# Reading the interface of a minibinder for a Mesotoga protein

The starting design is a 93-residue minibinder that lays its first and third helices against a flavodoxin/nitric oxide synthase from Mesotoga, possibly a single domain of that protein. Nothing here is measured: every structure and every effect on binding is a computed prediction.

Target sequence: MPRVVVLSKSRYGSSEKHATWIAEELEADLFAADSFDGKKFHSYECVVFGGSLYASELIGINVTNENFETLRNKKVVLISVGTSPARPEVLEEIKLKNLTPEMICHAEFHYLRGALTSIN

Starting binder: NRKSREMQQLLQQLVQAFEAFEEAYLMESDESLERMLRKAKDKEEREKLRKRVKKERKKKHEQIEKIIRKLLRQLKRLLNSDSDDDRRRRRRQ

Predicted structure:
């Protein structure tokens, strides 16, 4: 079993529950994305990132972008959570705004339309 | 390759299941319940309806969670198969 890490923006909507289910079933380590030490990526073979969008910004994604050299040899799955319908132009805008060209080509990107939540 | 396409398809199914969970949660909002309660004749009928709806919502959420966990176990199996292939190729003998 490859070592898997799940990064999420916890406590904002449903993304925490999805991240918990992923971590439980994959026997993965689970961290909040905004507190994860990117040097720890070396210990994992697979990274699953689940984060909420705010004004098309994927909160917490910087830790992955900043560590592409480590991640280029690892499996990377990105699940973004937003409230807009999943139109192709919306998905493209999210990728271009949040990811480097290298990460766009390397990572497997998915979009999840989540329920509205209390955020503040 | 074929395993990469299998993983993509499985992740798409997983995302769809997550979205189904979100939609079930939204449809079972307080607004939806309040609409049904406004049609009830008295306090006793509203309380019975509230209990029944709460039980039905819990059961539906549990059913969708089971589907999600099944998909995640399939993903685990796919990741294990992929890792075994990579380890064989990286042998240092």
């Amino acid at each position: 079993m490859p070592r898997v890490v799940v990064l999420s923006k916890s406590r904002y909507g449903s993304s925490e529950k999805h991240a918990t289910w992923i971590a439980e079933e994959l026997e993965a380590d689970l961290f909040a994305a905004d507190s994860f030490d990117g040097k720890k990526f070396h210990s994992y073979e697979c990274v699953v990132f689940g984060g909420s969008l705010y004004a098309s910004e994927l909160i917490g994604i910087n830790v992955t972008n900043e560590n592409f050299e480590t991640l280029r040899n690892k499996k990377v799955v990105l699940i973004s959570v937003g409230t807009s319908p999943a139109r192709p132009e919306v998905l493209e805008e999210i990728k271009l705004k949040n990811l480097t060209p290298e990460m766009i080509c390397h990572a497997e990107f998915h979009y999840l339309r989540g329920a509205l939540t209390s955020i503040n | 390759n074929r395993k990469s396409r299998e993983m993509q398809q499985l992740l798409q199914q997983l995302v769809q299941a997550f979205e189904a969970f979100e939609e079930a949660y939204l449809m079972e909002s307080d607004e939806s319940l309040e609409r049904m309660l406004r049609k009830a004749k008295d306090k006793e009928e509203r309380e019975k309806l509230r209990k029944r709806v709460k039980k039905e919502r819990k059961k539906k959420h549990e059913q969708i969670e089971k589907i999600i966990r099944k998909l995640l176990r399939q993903l685990k199996r796919l990741l294990n198969s992929d890792s075994d292939d990579d380890r064989r190729r990286r042998r240092r003998q």

On binder helix 1, L11 and V15 rest on the target's strands, F18 and F21 meet the target helix bearing W21, and E22 reaches target S14 and H18. Binder helix 3 also covers target W21 and pairs its basic residues with target E24, E25 and E27. Each round changes the parent, meaning the best design so far.

## Helix 1 and its neighbours

Problem 1. Binder E22 hydrogen-bonds to target S14, H18 and the A115 backbone, and binder N80 to the backbone of target M1. Is E22N with N80D a gain-of-affinity combination?

Solution. No, predicted affinity falls sharply. Binder N22 keeps only the S14 bond, and D80 loses steady contact. Asparagine may be too short to span the site, though the two changes are not separated here.

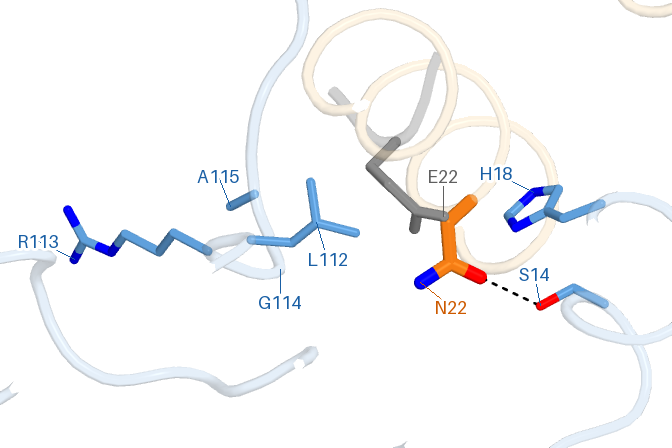
E22N near target S14, H18 and A115, with the old side chain gray, the new one orange and target residues blue. Here and below, any dashes link polar atoms that lie close in one sampled model; a bond that most other predictions lack is treated as absent in the text.

Problem 2. Binder F21 lies against target K17 and W21, and binder I68 also touches W21. What happens to binding with F21I and I68V?

Solution. It probably deteriorates greatly. Both new residues still touch target W21, and I21 meets target H18, but the pose shifts and binder L11 and V15 lose strand contacts. Smaller side chains may support the helices less well.

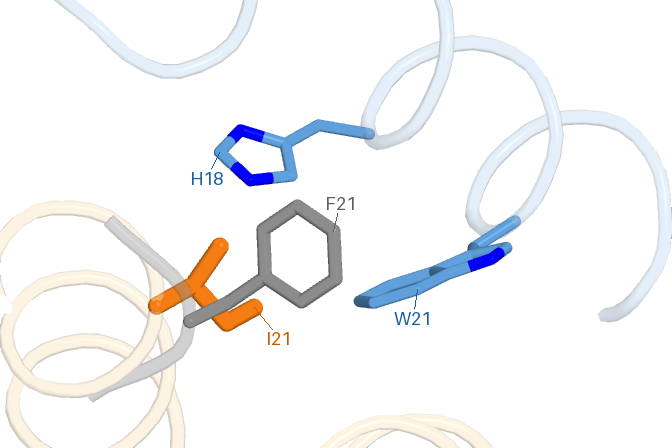
F21I beside target H18 and W21, with the old binder laid onto the new pose.

Problem 3. Binder E22 has polar partners in target S14, H18 and the A115 backbone. Would E22I make a stronger or weaker candidate?

Solution. Much weaker, it seems, and no reliable binding arrangement emerges. Isoleucine's side chain cannot hydrogen-bond, so this result and round 1 suggest a preference for glutamate's reach and polarity.

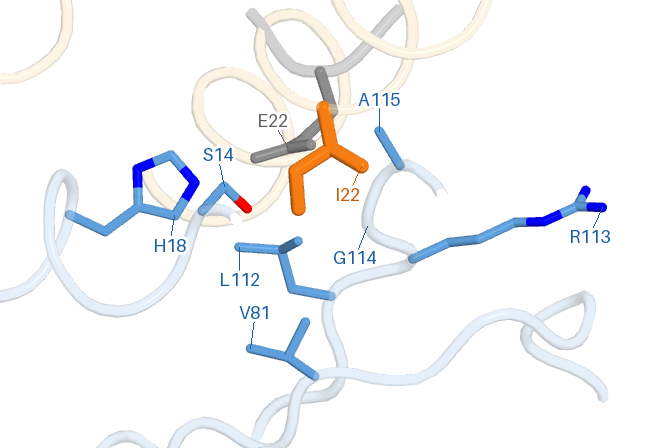
E22I laid onto the earlier pose, near target S14, H18 and A115.

Problem 4. Binder L26, in helix 1, has no lasting contact with the target. Does the L26G variant bind more tightly than the parent?

Solution. Yes, it is predicted to, and L26G is carried forward. G26 makes no steady contact either, so local contacts do not explain the gain. The binder repositions: its M7 and Q8 reach target H110, and Q8 also bonds to the target's Y111 backbone, while binder L11 and V15 give up some strand contacts.

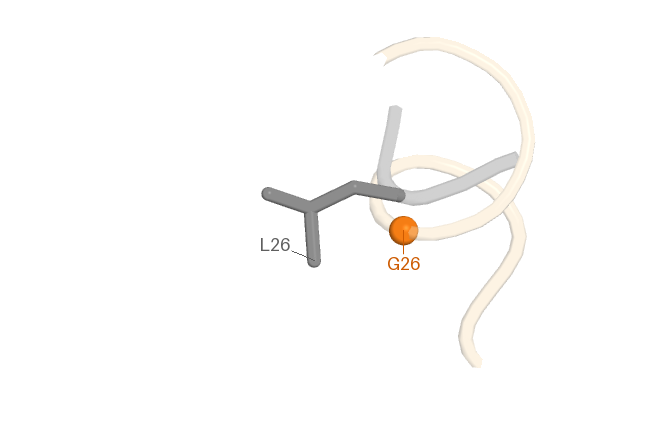
L26G, with the old binder laid onto the new pose and no target residue close enough to draw.

## Across both contact helices

Problem 5. Binder L11 now sits against target I79, H110 and L112, and binder L75 against target L26. Does a variant with L11P and L75Y bind less well than the parent?

Solution. Yes, far less well in the prediction. The pose moves, leaving P11 touching only target H110, while Y75 hydrogen-bonds to target E108. Proline plausibly distorts helix 1, although the bulky tyrosine may share the blame.

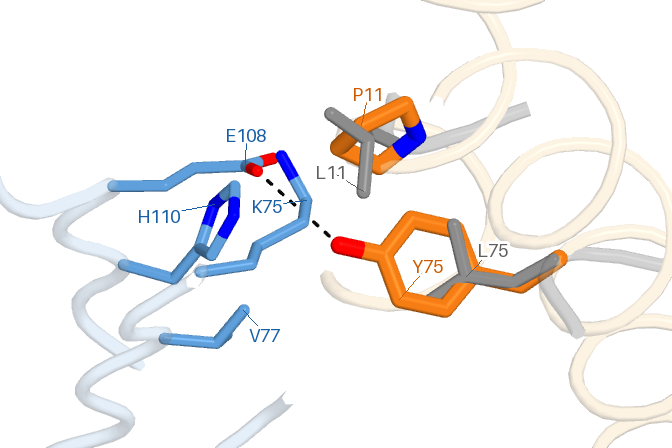
L11P and L75Y near target K75, V77, E108 and H110, with the old binder laid onto the new pose.

Problem 6. Binder M7 touches target H110, while binder R69 lies on target W21 and forms salt bridges with E24 and E25. Do M7T and R69Y leave affinity intact?

Solution. No, predicted affinity drops steeply, and the binder cannot be placed with confidence. Removing a positive charge from beside acidic residues is a likely cost, but the shorter threonine could also matter.

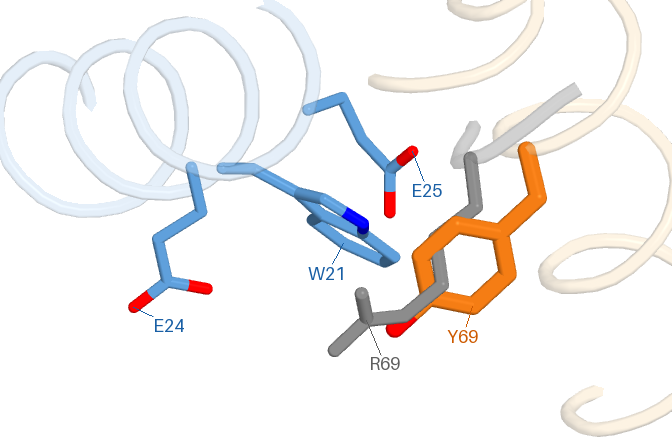
R69Y beside target W21, E24 and E25.

Problem 7. Binder V15 nestles against target Y12 and L112. Is V15Q a gain-of-affinity substitution?

Solution. No, it reduces modelled affinity. Q15 touches target V81 instead, and binder E65 and R69 lose interactions with target W21, despite gains elsewhere. A compact, nonpolar side chain probably suits this patch better than a long polar one.

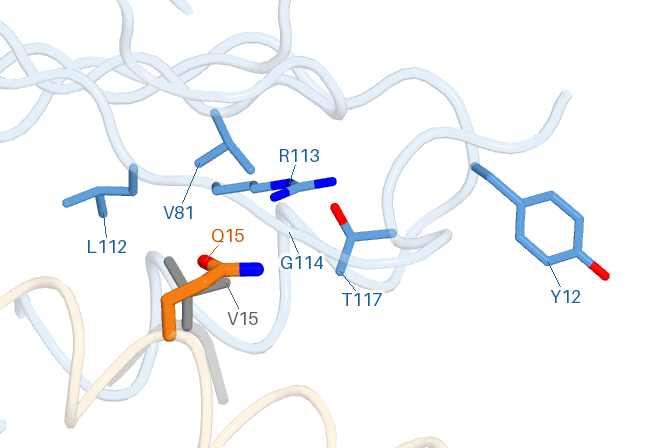
V15Q among target Y12, V81 and L112.

Problem 8. Binder E19 hydrogen-bonds to target Y12 and the A115 backbone. Binder K76 touches target M1 and L26 and pairs with E27. What happens to binding with E19M and K76W?

Solution. It probably deteriorates severely, with no dependable pose. Both changes replace charged groups with hydrophobic ones, presumably sacrificing the polar bonds; either could be responsible.

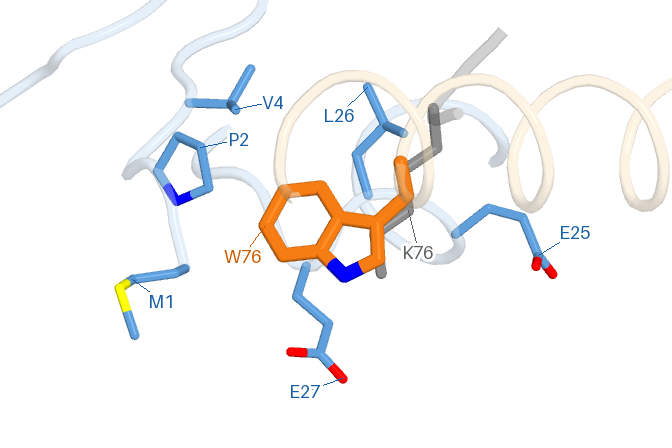
K76W near target M1, L26 and E27.

Problem 9. Binder R69 spans target W21, E24 and E25. Would R69K make a stronger or weaker candidate?

Solution. Far weaker, it seems. K69 only grazes target E25, and binder R73 loses its salt bridge to that residue. Charge alone appears insufficient: arginine's longer reach and flat guanidinium group may let it engage the acids and the ring together.

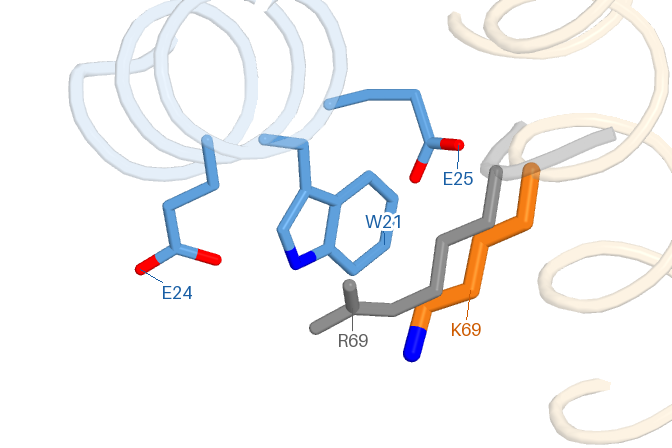
R69K beside target W21, E24 and E25.

Problem 10. Binder L75 rests on target L26. Does the L75P variant bind more tightly than the parent?

Solution. No, it is expected to bind much less tightly, and its placement is uncertain. Proline lacks the backbone hydrogen that a helix uses for bonding, so it probably disrupts helix 3 as well as removing leucine's fit.

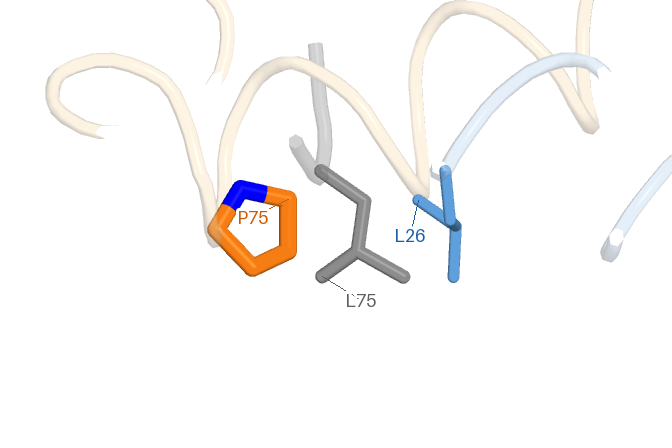
L75P laid onto the earlier pose, beside target L26.

Problem 11. Binder E19 bonds to target Y12 and the A115 backbone, and also touches G114 and L116 in that loop. Does the E19Q variant bind less well than the parent?

Solution. Yes, computed binding is far poorer. Q19 bonds to the target's R113 backbone instead, the pose shifts, and binder M7 and Q8 let go of target H110. This parent's pose may depend on glutamate holding the loop.

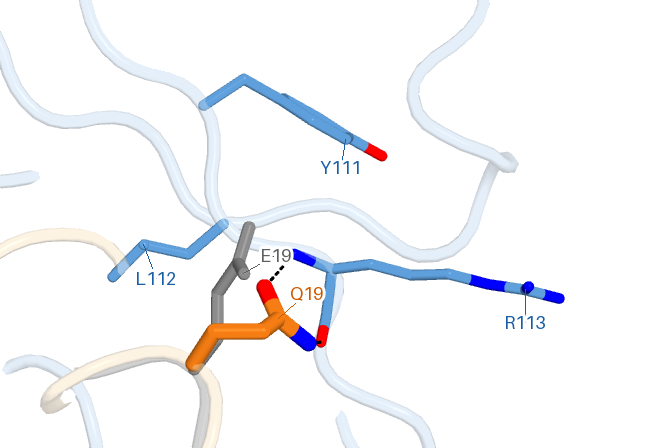
E19Q near target Y111, L112 and R113, with the old binder laid onto the new pose.

## The binder's N-terminal loop, the centre and the rim

Problem 12. Binder K3 has no steady target partner, while binder F18 touches target Y12, H18 and I22. Do K3Y and F18M leave affinity intact?

Solution. No, predicted affinity actually increases, and both changes join L26G in the parent. Y3 lies against target K75, A107 and E108 and hydrogen-bonds to the V76 and H106 backbones. M18 fits against target H18, I79 and L112. The pose shifts, bringing binder R2 to the backbone of target R72 and N73, while binder M7 and Q8 leave target H110. Tyrosine may anchor the loop, and flexible methionine may ease central packing, but neither is tested alone.

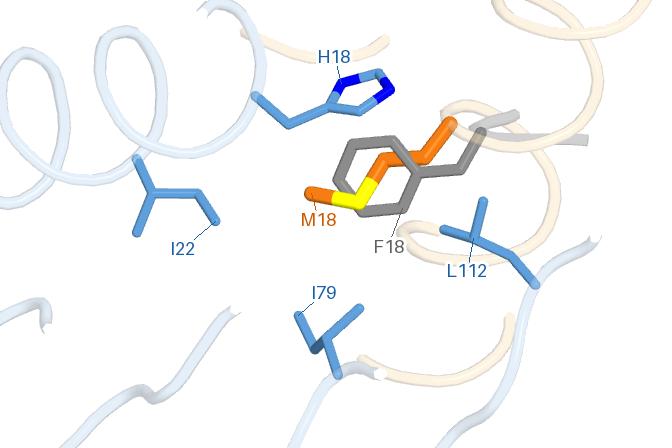
F18M among target H18, I22, I79 and L112, with the old binder laid onto the new pose.

Problem 13. Binder M7 now touches target K75, while binder E19 meets target L112 and the R113 backbone. Is M7F with E19Q a gain-of-affinity combination?

Solution. No, modelled affinity is about unchanged, and the parent stays. F7 touches target K75 and V77, and Q19 keeps the backbone bond. The contrast with round 11 probably reflects the pose: this parent's E19 has no bonds to target Y12 or A115 to lose.

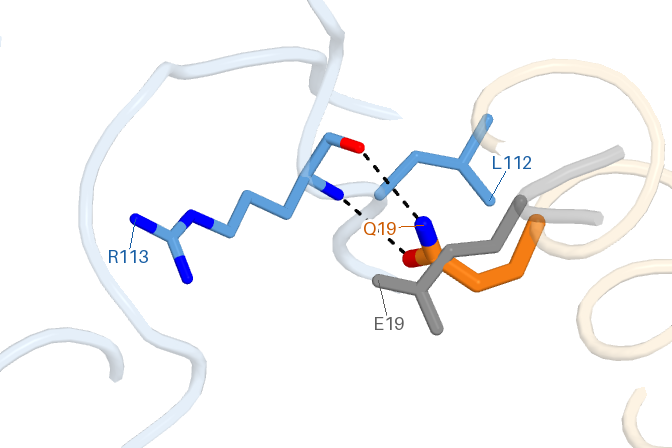
E19Q beside target L112 and R113.

Problem 14. Binder F21 lies along target K17, H18 and W21. What happens to binding with F21W?

Solution. It probably stays level, and the change is not kept. The new tryptophan touches the same residues, suggesting that either aromatic side chain covers this surface adequately.

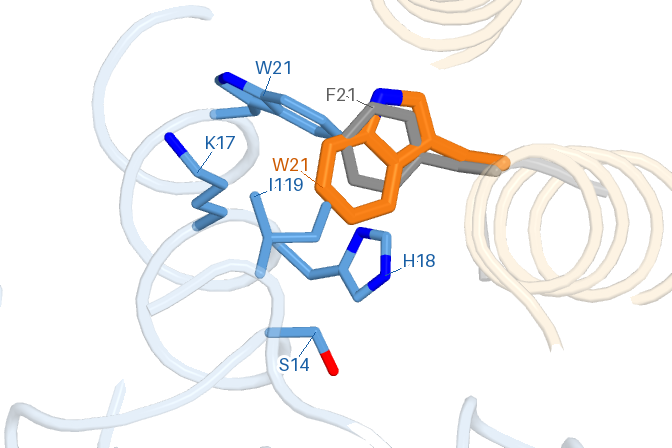
Binder F21W near target K17, H18 and W21.

Problem 15. Binder Q8 hydrogen-bonds to target E108. Would Q8K make a stronger or weaker candidate?

Solution. Neither; it seems equivalent, so Q8 remains. K8 touches target E108 without forming a salt bridge, which may be why the added charge brings no advantage.

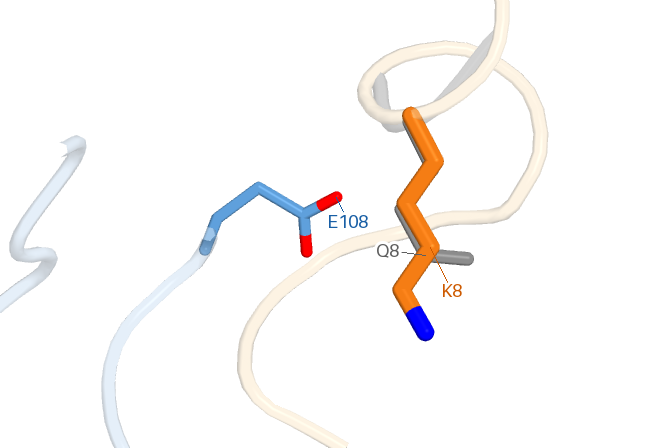
Q8K beside target E108.

Problem 16. Binder Q8 bonds to target E108, and binder E19 meets target L112 and the R113 backbone. Does a variant with Q8K and E19Q bind more tightly than the parent?

Solution. No, it is predicted to bind about as tightly, and neither change is adopted. K8 rests against target E108, while Q19 touches target R113 and retains the backbone bond. That bond apparently needs no negative charge.

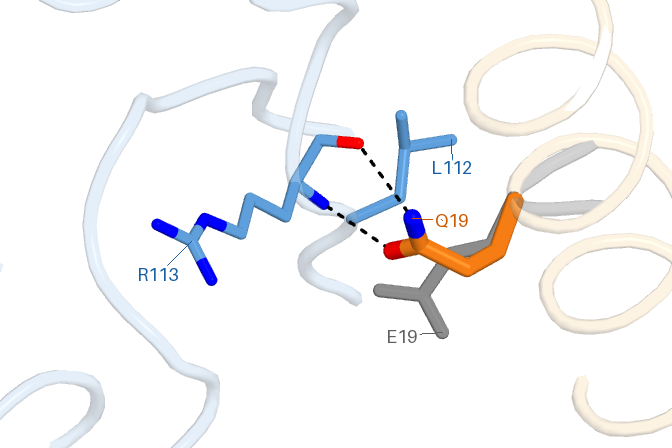
E19Q with target L112 and R113.

Problem 17. Binder R2 bonds to the backbone of target R72 and N73 and touches N73, K75 and H106. Does the R2H variant bind less well than the parent?

Solution. No, about as well in the prediction, and the parent stands. H2 keeps contact with target N73 and H106 but lacks the backbone bonds, suggesting that they are dispensable.

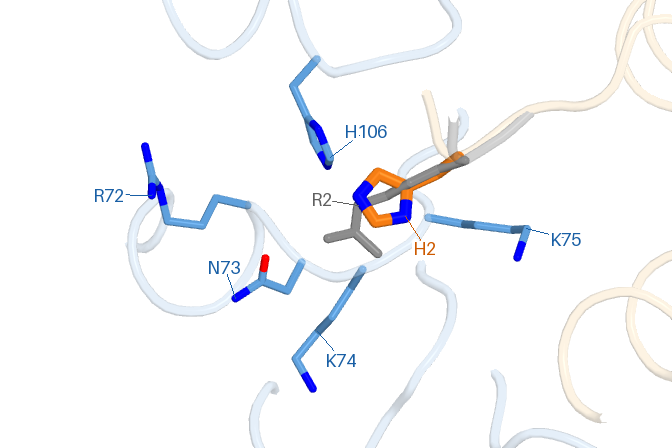
R2H near target R72, N73, K75 and H106.

Problem 18. Binder E19 meets target L112 and the R113 backbone, and binder N80 touches target M1. Do E19Q and N80D leave affinity intact?

Solution. Yes, computed affinity is essentially intact, and the parent is retained. Q19 preserves the backbone bond and D80 still touches target M1. This hints that E22N caused the loss in round 1, although that parent was different.

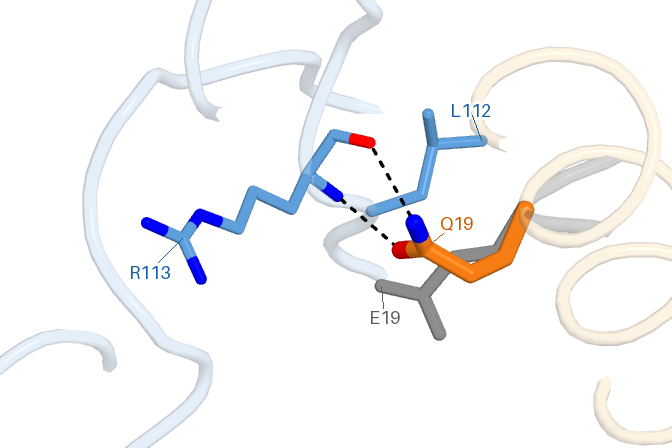
E19Q next to target L112 and R113.

## What this target wants from a binder

The best design carries K3Y, F18M and L26G. It is predicted to bind better than the starting design, with a confidently modelled interface.

Final binder: NRYSREMQQLLQQLVQAMEAFEEAYGMESDESLERMLRKAKDKEEREKLRKRVKKERKKKHEQIEKIIRKLLRQLKRLLNSDSDDDRRRRRRQ

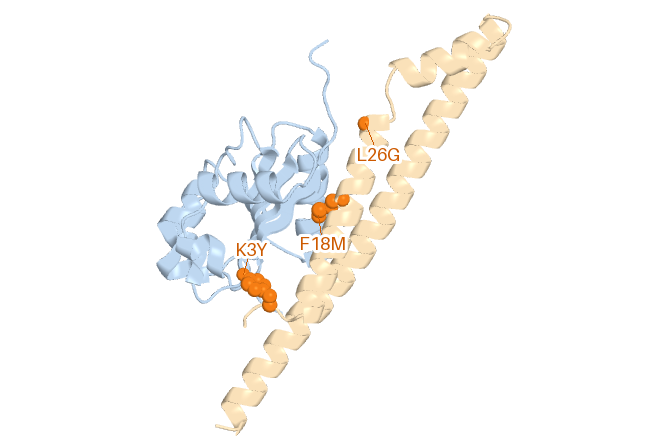
The final complex, with the target pale blue, the binder pale orange and side chains that differ from the start as orange spheres.

The predictions favor a nonpolar centre: binder L11 and V15 on the target's strands, M18 between strands and helix, and an aromatic residue at binder position 21 joining I68 and L72 around target W21. Binder L75 extends this surface to target L26.

Around that centre, they favor glutamate at binder position 22, facing target S14, H18 and A115, and arginine at 69, facing target E24 and E25. Binder R73 and K76 add salt bridges along the same acidic stretch. Tyrosine at binder position 3 is favored together with M18, while G26 helps for reasons that remain unclear.

In the final pose, binder positions 2, 7, 8, 19 and 80 tolerate the replacements tried, though position 19 shows that tolerance can depend on the pose. The predictions argue against proline in the contact helices, glutamine at binder position 15, shrinking positions 21 and 68 together, and replacing binder E22 or R69, even when lysine preserves the arginine's charge.